The starting design is a 124-residue nanobody set against a mostly helical site on its target, the C-terminal domain of sporulation initiation factor Spo0A from an unclassified Caudoviricetes virus. All structures and binding outcomes here are computed, not measured.

Target: MNNRDEIKQELIGLGFNVNSKGIAYFIDAIEYIKENTLEWETMTIYEFIAKKHNSTISRVERTMRFAIEPAIKNIQEKYRYYYKINTSKFLNLIRIQMI

Starting nanobody: QVQLQESGGGLVQAGESLRLSCAASGGRISNYAVGWFRQAPGKEREFVASIKSFGLPTYAMDFVKGRFTISRDNSKNTLYLQMNSLKPEDTAVYYCAAGRLLSRVRRPSEYDYWGQGTQVTVSS

Predicted starting complex, target first:
């Protein structure tokens, strides 16, 4: 029983800004991961989001990179993962939970 | 410290459905990997299904896929297991458990908190 609102609330709880365009991109990315259990690269997710939002891969990457910044400390604490966090690593931490 | 309480077990006939509930208190289940295990008489406790952050589920290999659905309601701090098309082989005590998000979800030793269990009995 997962929906976009539940994903959004969890992201807000980690420190994502509710009004940022980037939170919507992370919601899309997490939905993509849930529906695509096969191996994927972060670039594929950026391409999916860019197509969905009529944007470019570069703009999606930058938007997500800025959006995750206020959440990094909370991500590290929640997952007890105390290394550098970027968009790719965060999405991979989510994917690992499926294995 | 999280406390877990299962409910919804009982006696049913093969082919019927049951929904198990696991109410949590003392902590938020969204901060844990939460899951279901089962133990038949004379057997080891085995993994059934788990759910982690963002509602991501993992199921025991093939024997429960398609018949069982794990879910949770974060507002009610409750984990569920919908069990359809039940078979006598599903007869067991079912346990709810909670552990760290990055742990190996299939291993009982990775879970720190456990409920007392609820009996499910499926007659032929």
């Amino acid at each position: 029983m997962n929906n976009r609102d539940e994903i959004k609330q969890e992201l807000i709880g980690l420190g994502f800004n509710v009004n940022s365009k980037g939170i919507a991109y992370f919601i899309d990315a997490i939905e993509y991961i849930k529906e695509n259990t096969l191996e994927w690269e972060t670039m594929t997710i950026y391409e999916f989001i860019a197509k969905k939002h009529n944007s470019t891969i570069s703009r999606v990457e930058r938007t997500m990179r800025f959006a995750i910044e206020p959440a990094i400390k909370n991500i590290q604490e929640k997952y007890r993962y105390y290394y550098k966090i970027n968009t790719s690593k965060f999405l991979n931490l989510i994917r690992i939970q499926m294995i | 410290q999280v406390q877990l309480q299962e409910s919804g077990g009982g006696l049913v006939q093969a082919g019927e459905s049951l929904r198990l509930s696991c109410a949590a208190s003392g902590g938020r289940i969204s901060n844990y990997a939460v899951g279901w295990f089962r133990q038949a008489p004379g057997k080891e406790r085995e993994f059934v299904a788990s759910i982690k952050s963002f509602g991501l589920p993992t199921y025991a290999m093939d024997f429960v896929k398609g018949r069982f659905t794990i879910s949770r309601d974060n507002s009610k701090n409750t984990l569920y297991l919908q069990m359809n098309s039940l078979k006598p082989e599903d007869t067991a005590v079912y346990y709810c458990a909670a552990g760290r998000l990055l742990s190996r979800v299939r291993r009982p030793s990775e879970y720190d908190y456990w409920g007392q269990g609820t009996q499910v009995t499926v007659s032929s």

Numbering is sequential along each chain, not by an antibody scheme. In CDR2, F54 nestles among target I7, E10, L11, I30, F90 and I94, while S53 hydrogen-bonds to target Y79 and Q97. CDR3 lies against target K78, Y79, R80 and L93, and framework R72 forms a salt bridge with target E10. Each nanobody mutant is compared with the parent sequence, the best design so far.

## Mutant 1

Q: Which direction does binding move with S53D/F54Y/G55R/L102F?

A: Downward, by prediction. Three mutations crowd into CDR2, adding charges on both sides of the well-packed position 54, and the fourth enlarges a CDR3 contact with target Y79 and L93. No reliable pose emerges, and the blame cannot be divided.

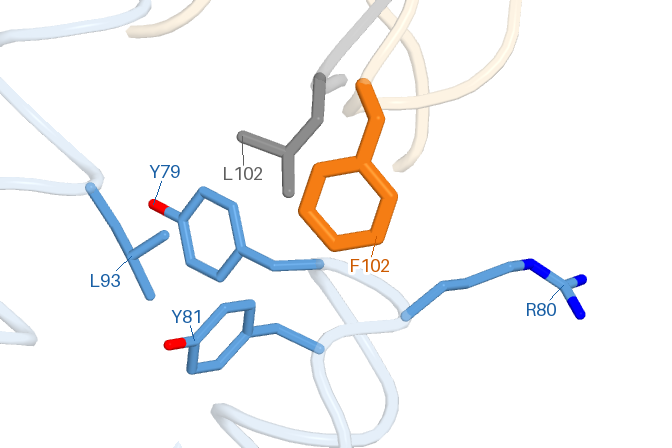
L102F, overlaid on the parent pose near target Y79 and L93, with the old side chain gray, the new one orange and target residues blue. In every panel, a dashed line is a polar contact in that particular model; only those that persist from model to model count as bonds in the text.

## Mutant 2

Q: If N31Q were made, would binding suffer?

A: Yes, predicted binding suffers. N31 in CDR1 only grazes target K78, yet lengthening it by one methylene leaves the nanobody's placement uncertain. So faint a contact does not explain the loss.

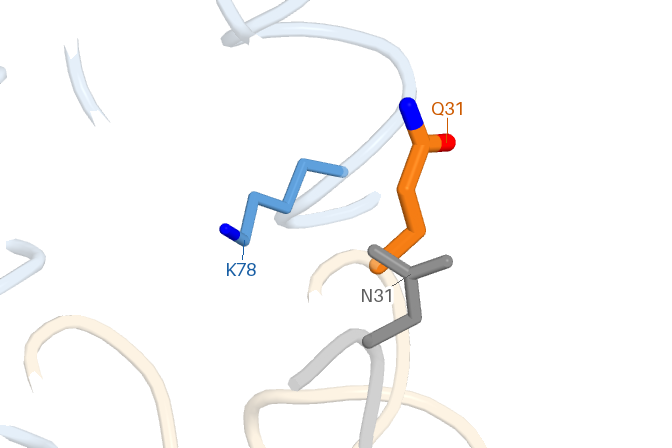
N31Q beside target K78.

## Mutant 3

Q: Any binding penalty from S53K/F54K/R106V?

A: Yes, a computed penalty, with no dependable pose. Lysines replace a small hydrogen-bonding residue and a ring in largely nonpolar surroundings, where burying charge is probably costly. R106 in CDR3 has no steady contact to lose, though its mutation may also matter.

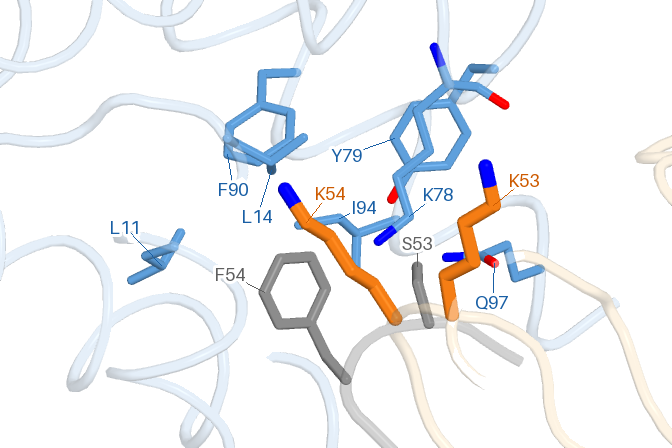
F54K and S53K, overlaid on the parent pose near target L11, Y79, I94 and Q97.

## Mutant 4

Q: Does F54Y/T58Y/R100Q make the nanobody stickier?

A: No, it is predicted to be less sticky. Glutamine removes the like-charge pairing of binder R100 with target R80. However, position 54 gains a hydroxyl, and CDR2's T58, which only brushes target Q97 and M98, becomes bulky. Either might outweigh that relief, but the pose is too uncertain to tell.

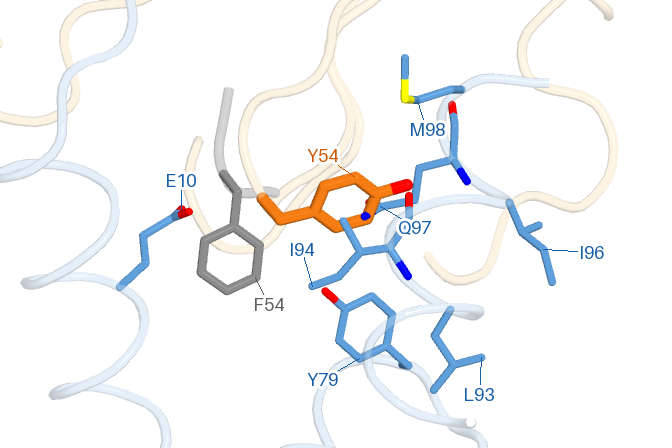
F54Y, overlaid on the parent pose near target E10, I94 and Q97.

## Mutant 5

Q: Is D112E likely to improve, impair or maintain binding?

A: It is predicted to improve it. D112 in CDR3 makes no lasting target contact, whereas glutamate forms a salt bridge with target R80. The extra methylene apparently brings the same charge within reach. D112E joins the parent sequence.

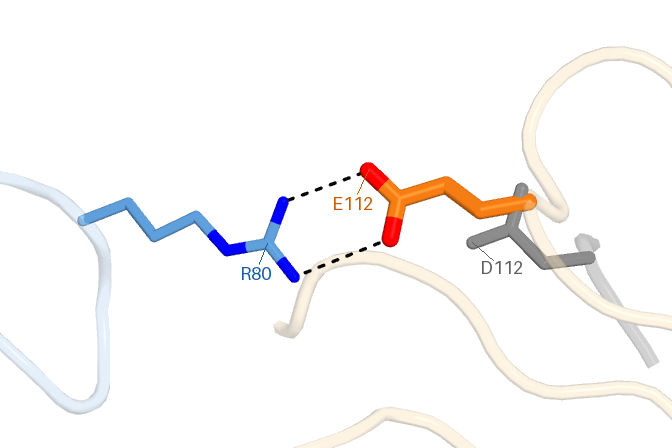
D112E beside target R80.

## Mutant 6

Q: Which way does binding move with L101I?

A: Downward, in the model. L101 in CDR3 rests against target K78 and Y79. Isoleucine is similarly hydrophobic but branches closer to the backbone, which may not suit the loop in this sequence. There is no trustworthy pose to check that against.

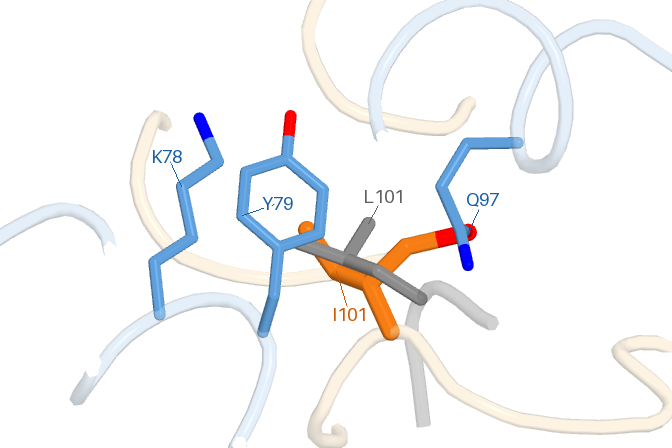
L101I near target K78, Y79 and Q97.

## Mutant 7

Q: Would binding suffer with F54L/R100N/L101I/S103R?

A: No, predicted binding actually improves, and all four mutations are kept. L54 contacts target E6, I7, E10, I94 and M98, with a backbone hydrogen bond to E6. N100 still touches target R80, without arginine's repelling charge. I101 meets target Y79 and Q97, while R103 in CDR3, like the serine before it, has no steady partner.

Elsewhere, binder N31 and L102 gain packing against target K78 and I96, respectively. Binder S53 loses hydrogen bonds to target Y79 and Q97, and L56 leaves target K34. Charge relief plausibly helps, but no mutation can be credited alone. L101I, unfavorable by itself, is accommodated in this company.

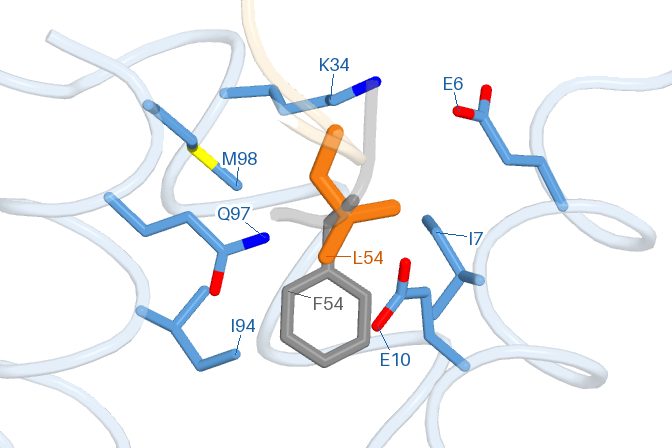
F54L among target E6, I7, E10, I94 and M98.

## Mutant 8

Q: Any binding penalty from S30H/K52V/I101L?

A: Yes, a large predicted one. In the parent sequence, the backbone of CDR1's S30 hydrogen-bonds to target K78, and both K52 in CDR2 and I101 lean on target Q97. Disturbing these together may be why no clear pose remains.

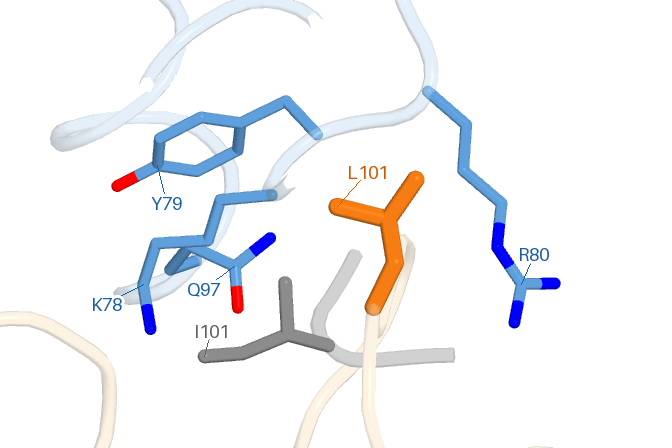
I101L near target Y79 and Q97.

## Mutant 9

Q: Does S30T make the nanobody stickier?

A: No, it is modelled as far less sticky. Threonine keeps the backbone hydrogen bond to target K78 and adds contact with target E10, while binder L54 loses touch with target M98. These small shifts hardly account for so large a drop.

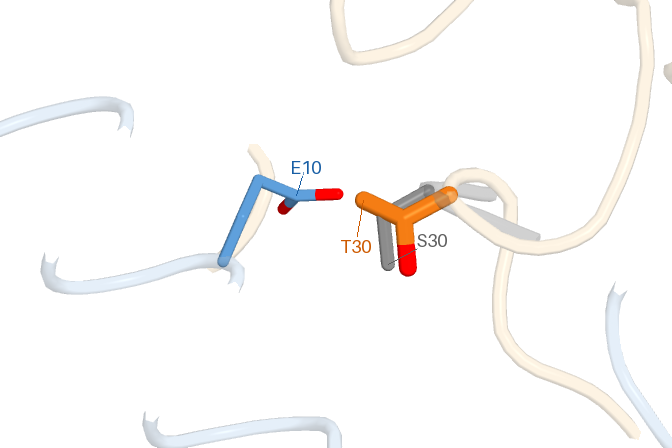
S30T beside target E10.

## Mutant 10

Q: Should G55R improve, impair or maintain binding?

A: It is expected to impair binding severely. G55 in CDR2 just skims target M98, and with arginine there the nanobody finds no convincing placement. The loop may need glycine's small size or backbone freedom.

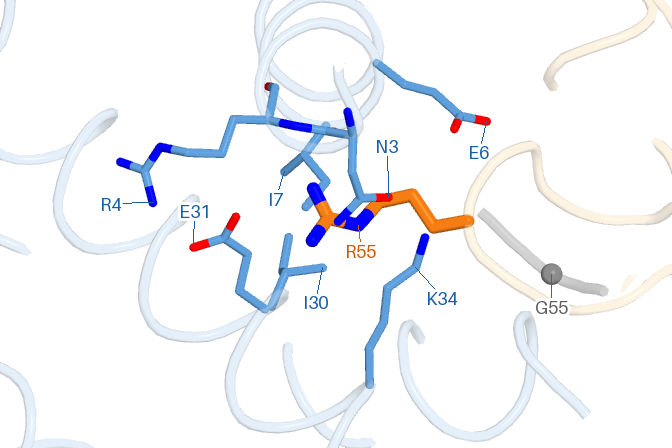
G55R, overlaid on the parent pose near target I7, I30, E31 and K34.

## Mutant 11

Q: Which direction does binding move with P57G?

A: Upward, by prediction, so P57G is carried forward. Neither residue holds a steady target contact, but their CDR2 neighbors shift. K52 now rests against target M98 and hydrogen-bonds to its backbone. S53 gains a hydrogen bond to target K78 and loses a backbone one to Q97, while L54 gives up target I7 and M98. Replacing rigid proline probably lets the loop resettle.

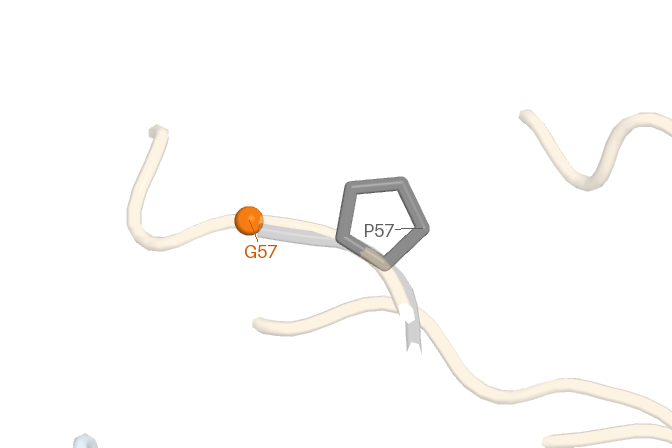
P57G, with the old binder overlaid on the new pose and no target residue close enough to draw.

## Mutant 12

Q: If Y32W/S53F/L54Y/I101K were made, would binding suffer?

A: Yes, predicted binding suffers badly, and the pose becomes unreliable. Phenylalanine removes the hydroxyl from S53, a hydrogen-bond partner of target K78 and Q97. Tyrosine enlarges position 54 beside target L11, I30 and I94, and lysine at 101 could repel target K78. Y32 in CDR1 has only a glancing contact with target R80. Crowding and charge are both plausible causes.

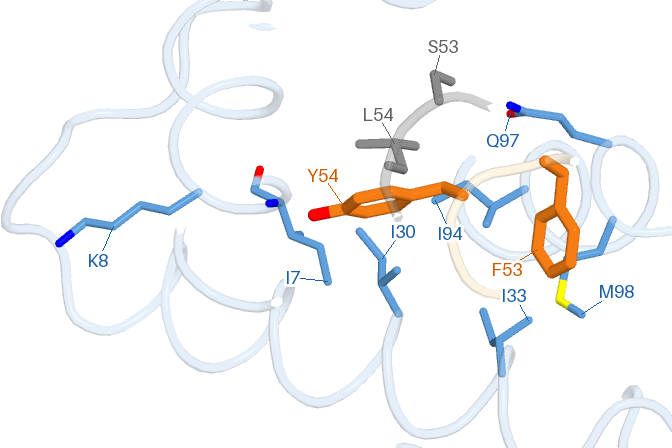
L54Y and S53F, overlaid on the parent pose near target I30, I94 and Q97.

## Mutant 13

Q: Any binding penalty from S30H/G99R/I101V/L102Y?

A: Yes, a heavy computed penalty. Besides putting a ring at position 30, this mutant adds positive charge near target R80 and resizes both CDR3 side chains that cover target Y79 and Q97. With no credible pose, these effects cannot be separated.

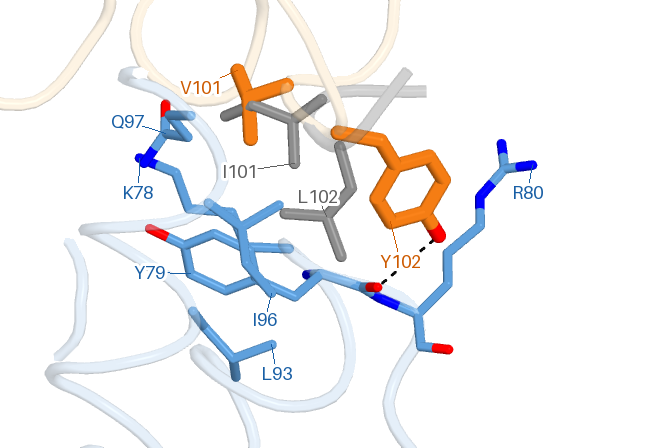
L102Y and I101V near target Y79, I96 and Q97.

## Mutant 14

Q: Does S53T/N100S/L102I make the nanobody stickier?

A: No, far less sticky in the prediction, with no settled pose. Each mutation is conservative, but each alters a contact residue: S53 at target K78 and Q97, N100 at target R80, and L102 at target Y79, I96 and Q97. Shape seems to matter as well as chemical class.

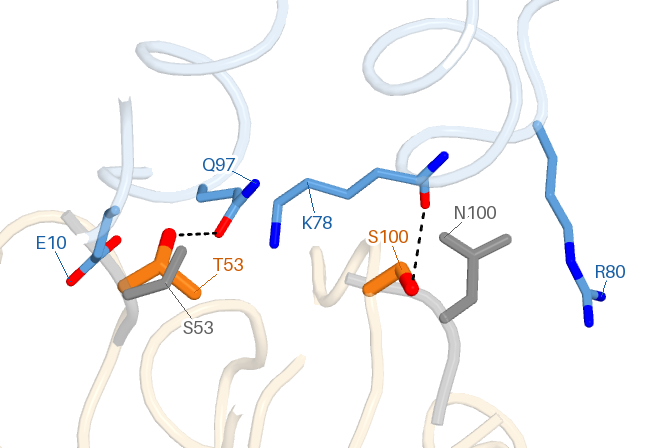
S53T and N100S near target K78, R80 and Q97.

## Mutant 15

Q: Is L54I/G55V/L102S likely to improve, impair or maintain binding?

A: It is predicted to impair it greatly. Two β-branched residues enter CDR2 where the backbone hydrogen-bonds to target E10 and K34, possibly straining the loop. Serine also strips away the nonpolar bulk of L102. The resulting pose is too doubtful to interpret.

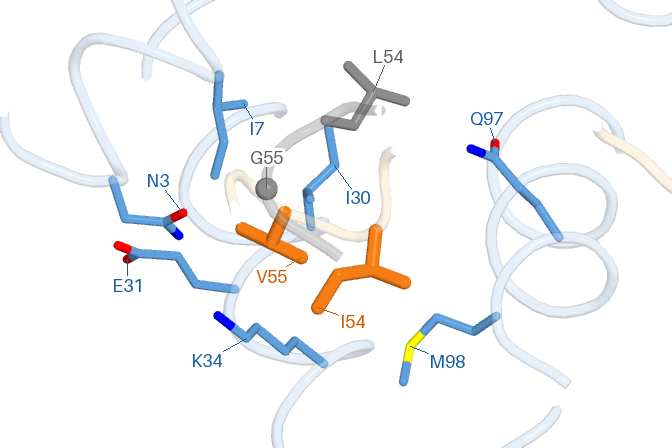
L54I and G55V, overlaid on the parent pose near target I7, I30 and K34.

## Mutant 16

Q: Which way does binding move with S109E?

A: Nowhere; predicted binding stays about flat. This CDR3 position has no stable target contact before or after, although binder L54 loses its packing against target I30. The parent sequence stays unchanged.

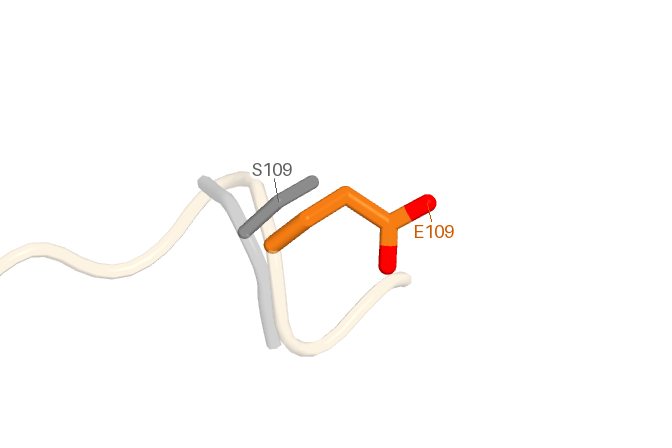
S109E, with no target residue close enough to draw.

## Mutant 17

Q: Would binding suffer with I29L/S30T/S109E?

A: No, modelled binding improves, and all three are kept. T30 retains the backbone hydrogen bond to target K78 and adds packing against target E10. Positions 29, in CDR1, and 109 still lack steady contacts, and binder K52 loses its hydrogen bond to target M98.

S30T alone fares much worse in an earlier parent sequence, and S109E alone is neutral. Neighboring L29 or the inherited G57 may help accommodate threonine, but the contacts do not settle this.

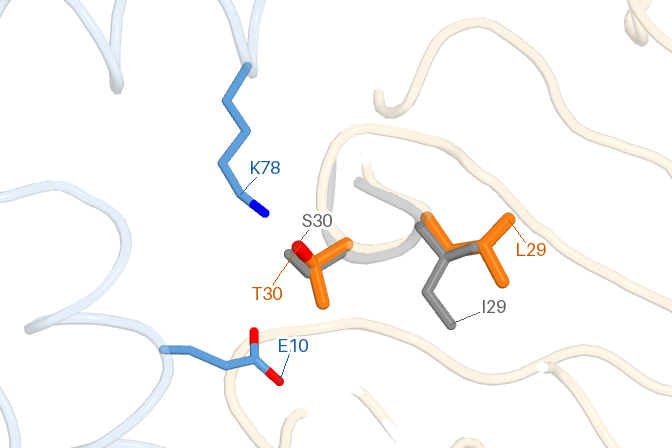
S30T and I29L, shown with target E10 and K78.

## What this target asks of a binder

The best design is mutant 17, which carries I29L/S30T/F54L/P57G/R100N/L101I/S103R/S109E/D112E. It has a confidently modelled interface and is predicted to bind far better than the start.

Final nanobody: QVQLQESGGGLVQAGESLRLSCAASGGRLTNYAVGWFRQAPGKEREFVASIKSLGLGTYAMDFVKGRFTISRDNSKNTLYLQMNSLKPEDTAVYYCAAGNILRRVRRPEEYEYWGQGTQVTVSS

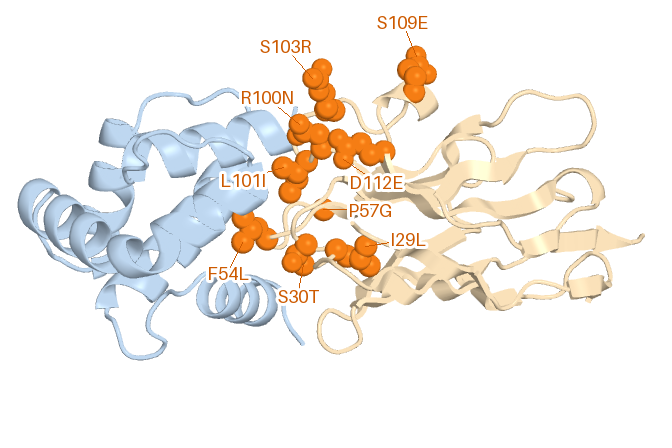
The final complex, with the target pale blue, the binder pale orange and side chains that differ from the start as orange spheres.

In CDR2, the predictions favor leucines at 54 and 56 against target L11, I30, I94 and M98. Small residues supply hydrogen bonds, S53 to target K78 and Q97 and the G55 backbone to target K34, with flexible glycine preferred to proline at 57.

In CDR3, they favor aliphatic I101 and L102 over target Y79, I96 and Q97, with target R80 met by neutral N100 and a glutamate at 112. CDR1's T30 and N31 hold target K78, while framework R72 pairs with target E6 and E10, and N74 hydrogen-bonds to that same E10.

The predictions disfavor arginine at 55 and glutamine at 31. On the evidence of combined mutations only, they also discourage charge or added bulk at 53 and 54, and replacing L102. Preferences at 30 and 101 appear to depend on the surrounding sequence, so even conservative swaps there need judging in context.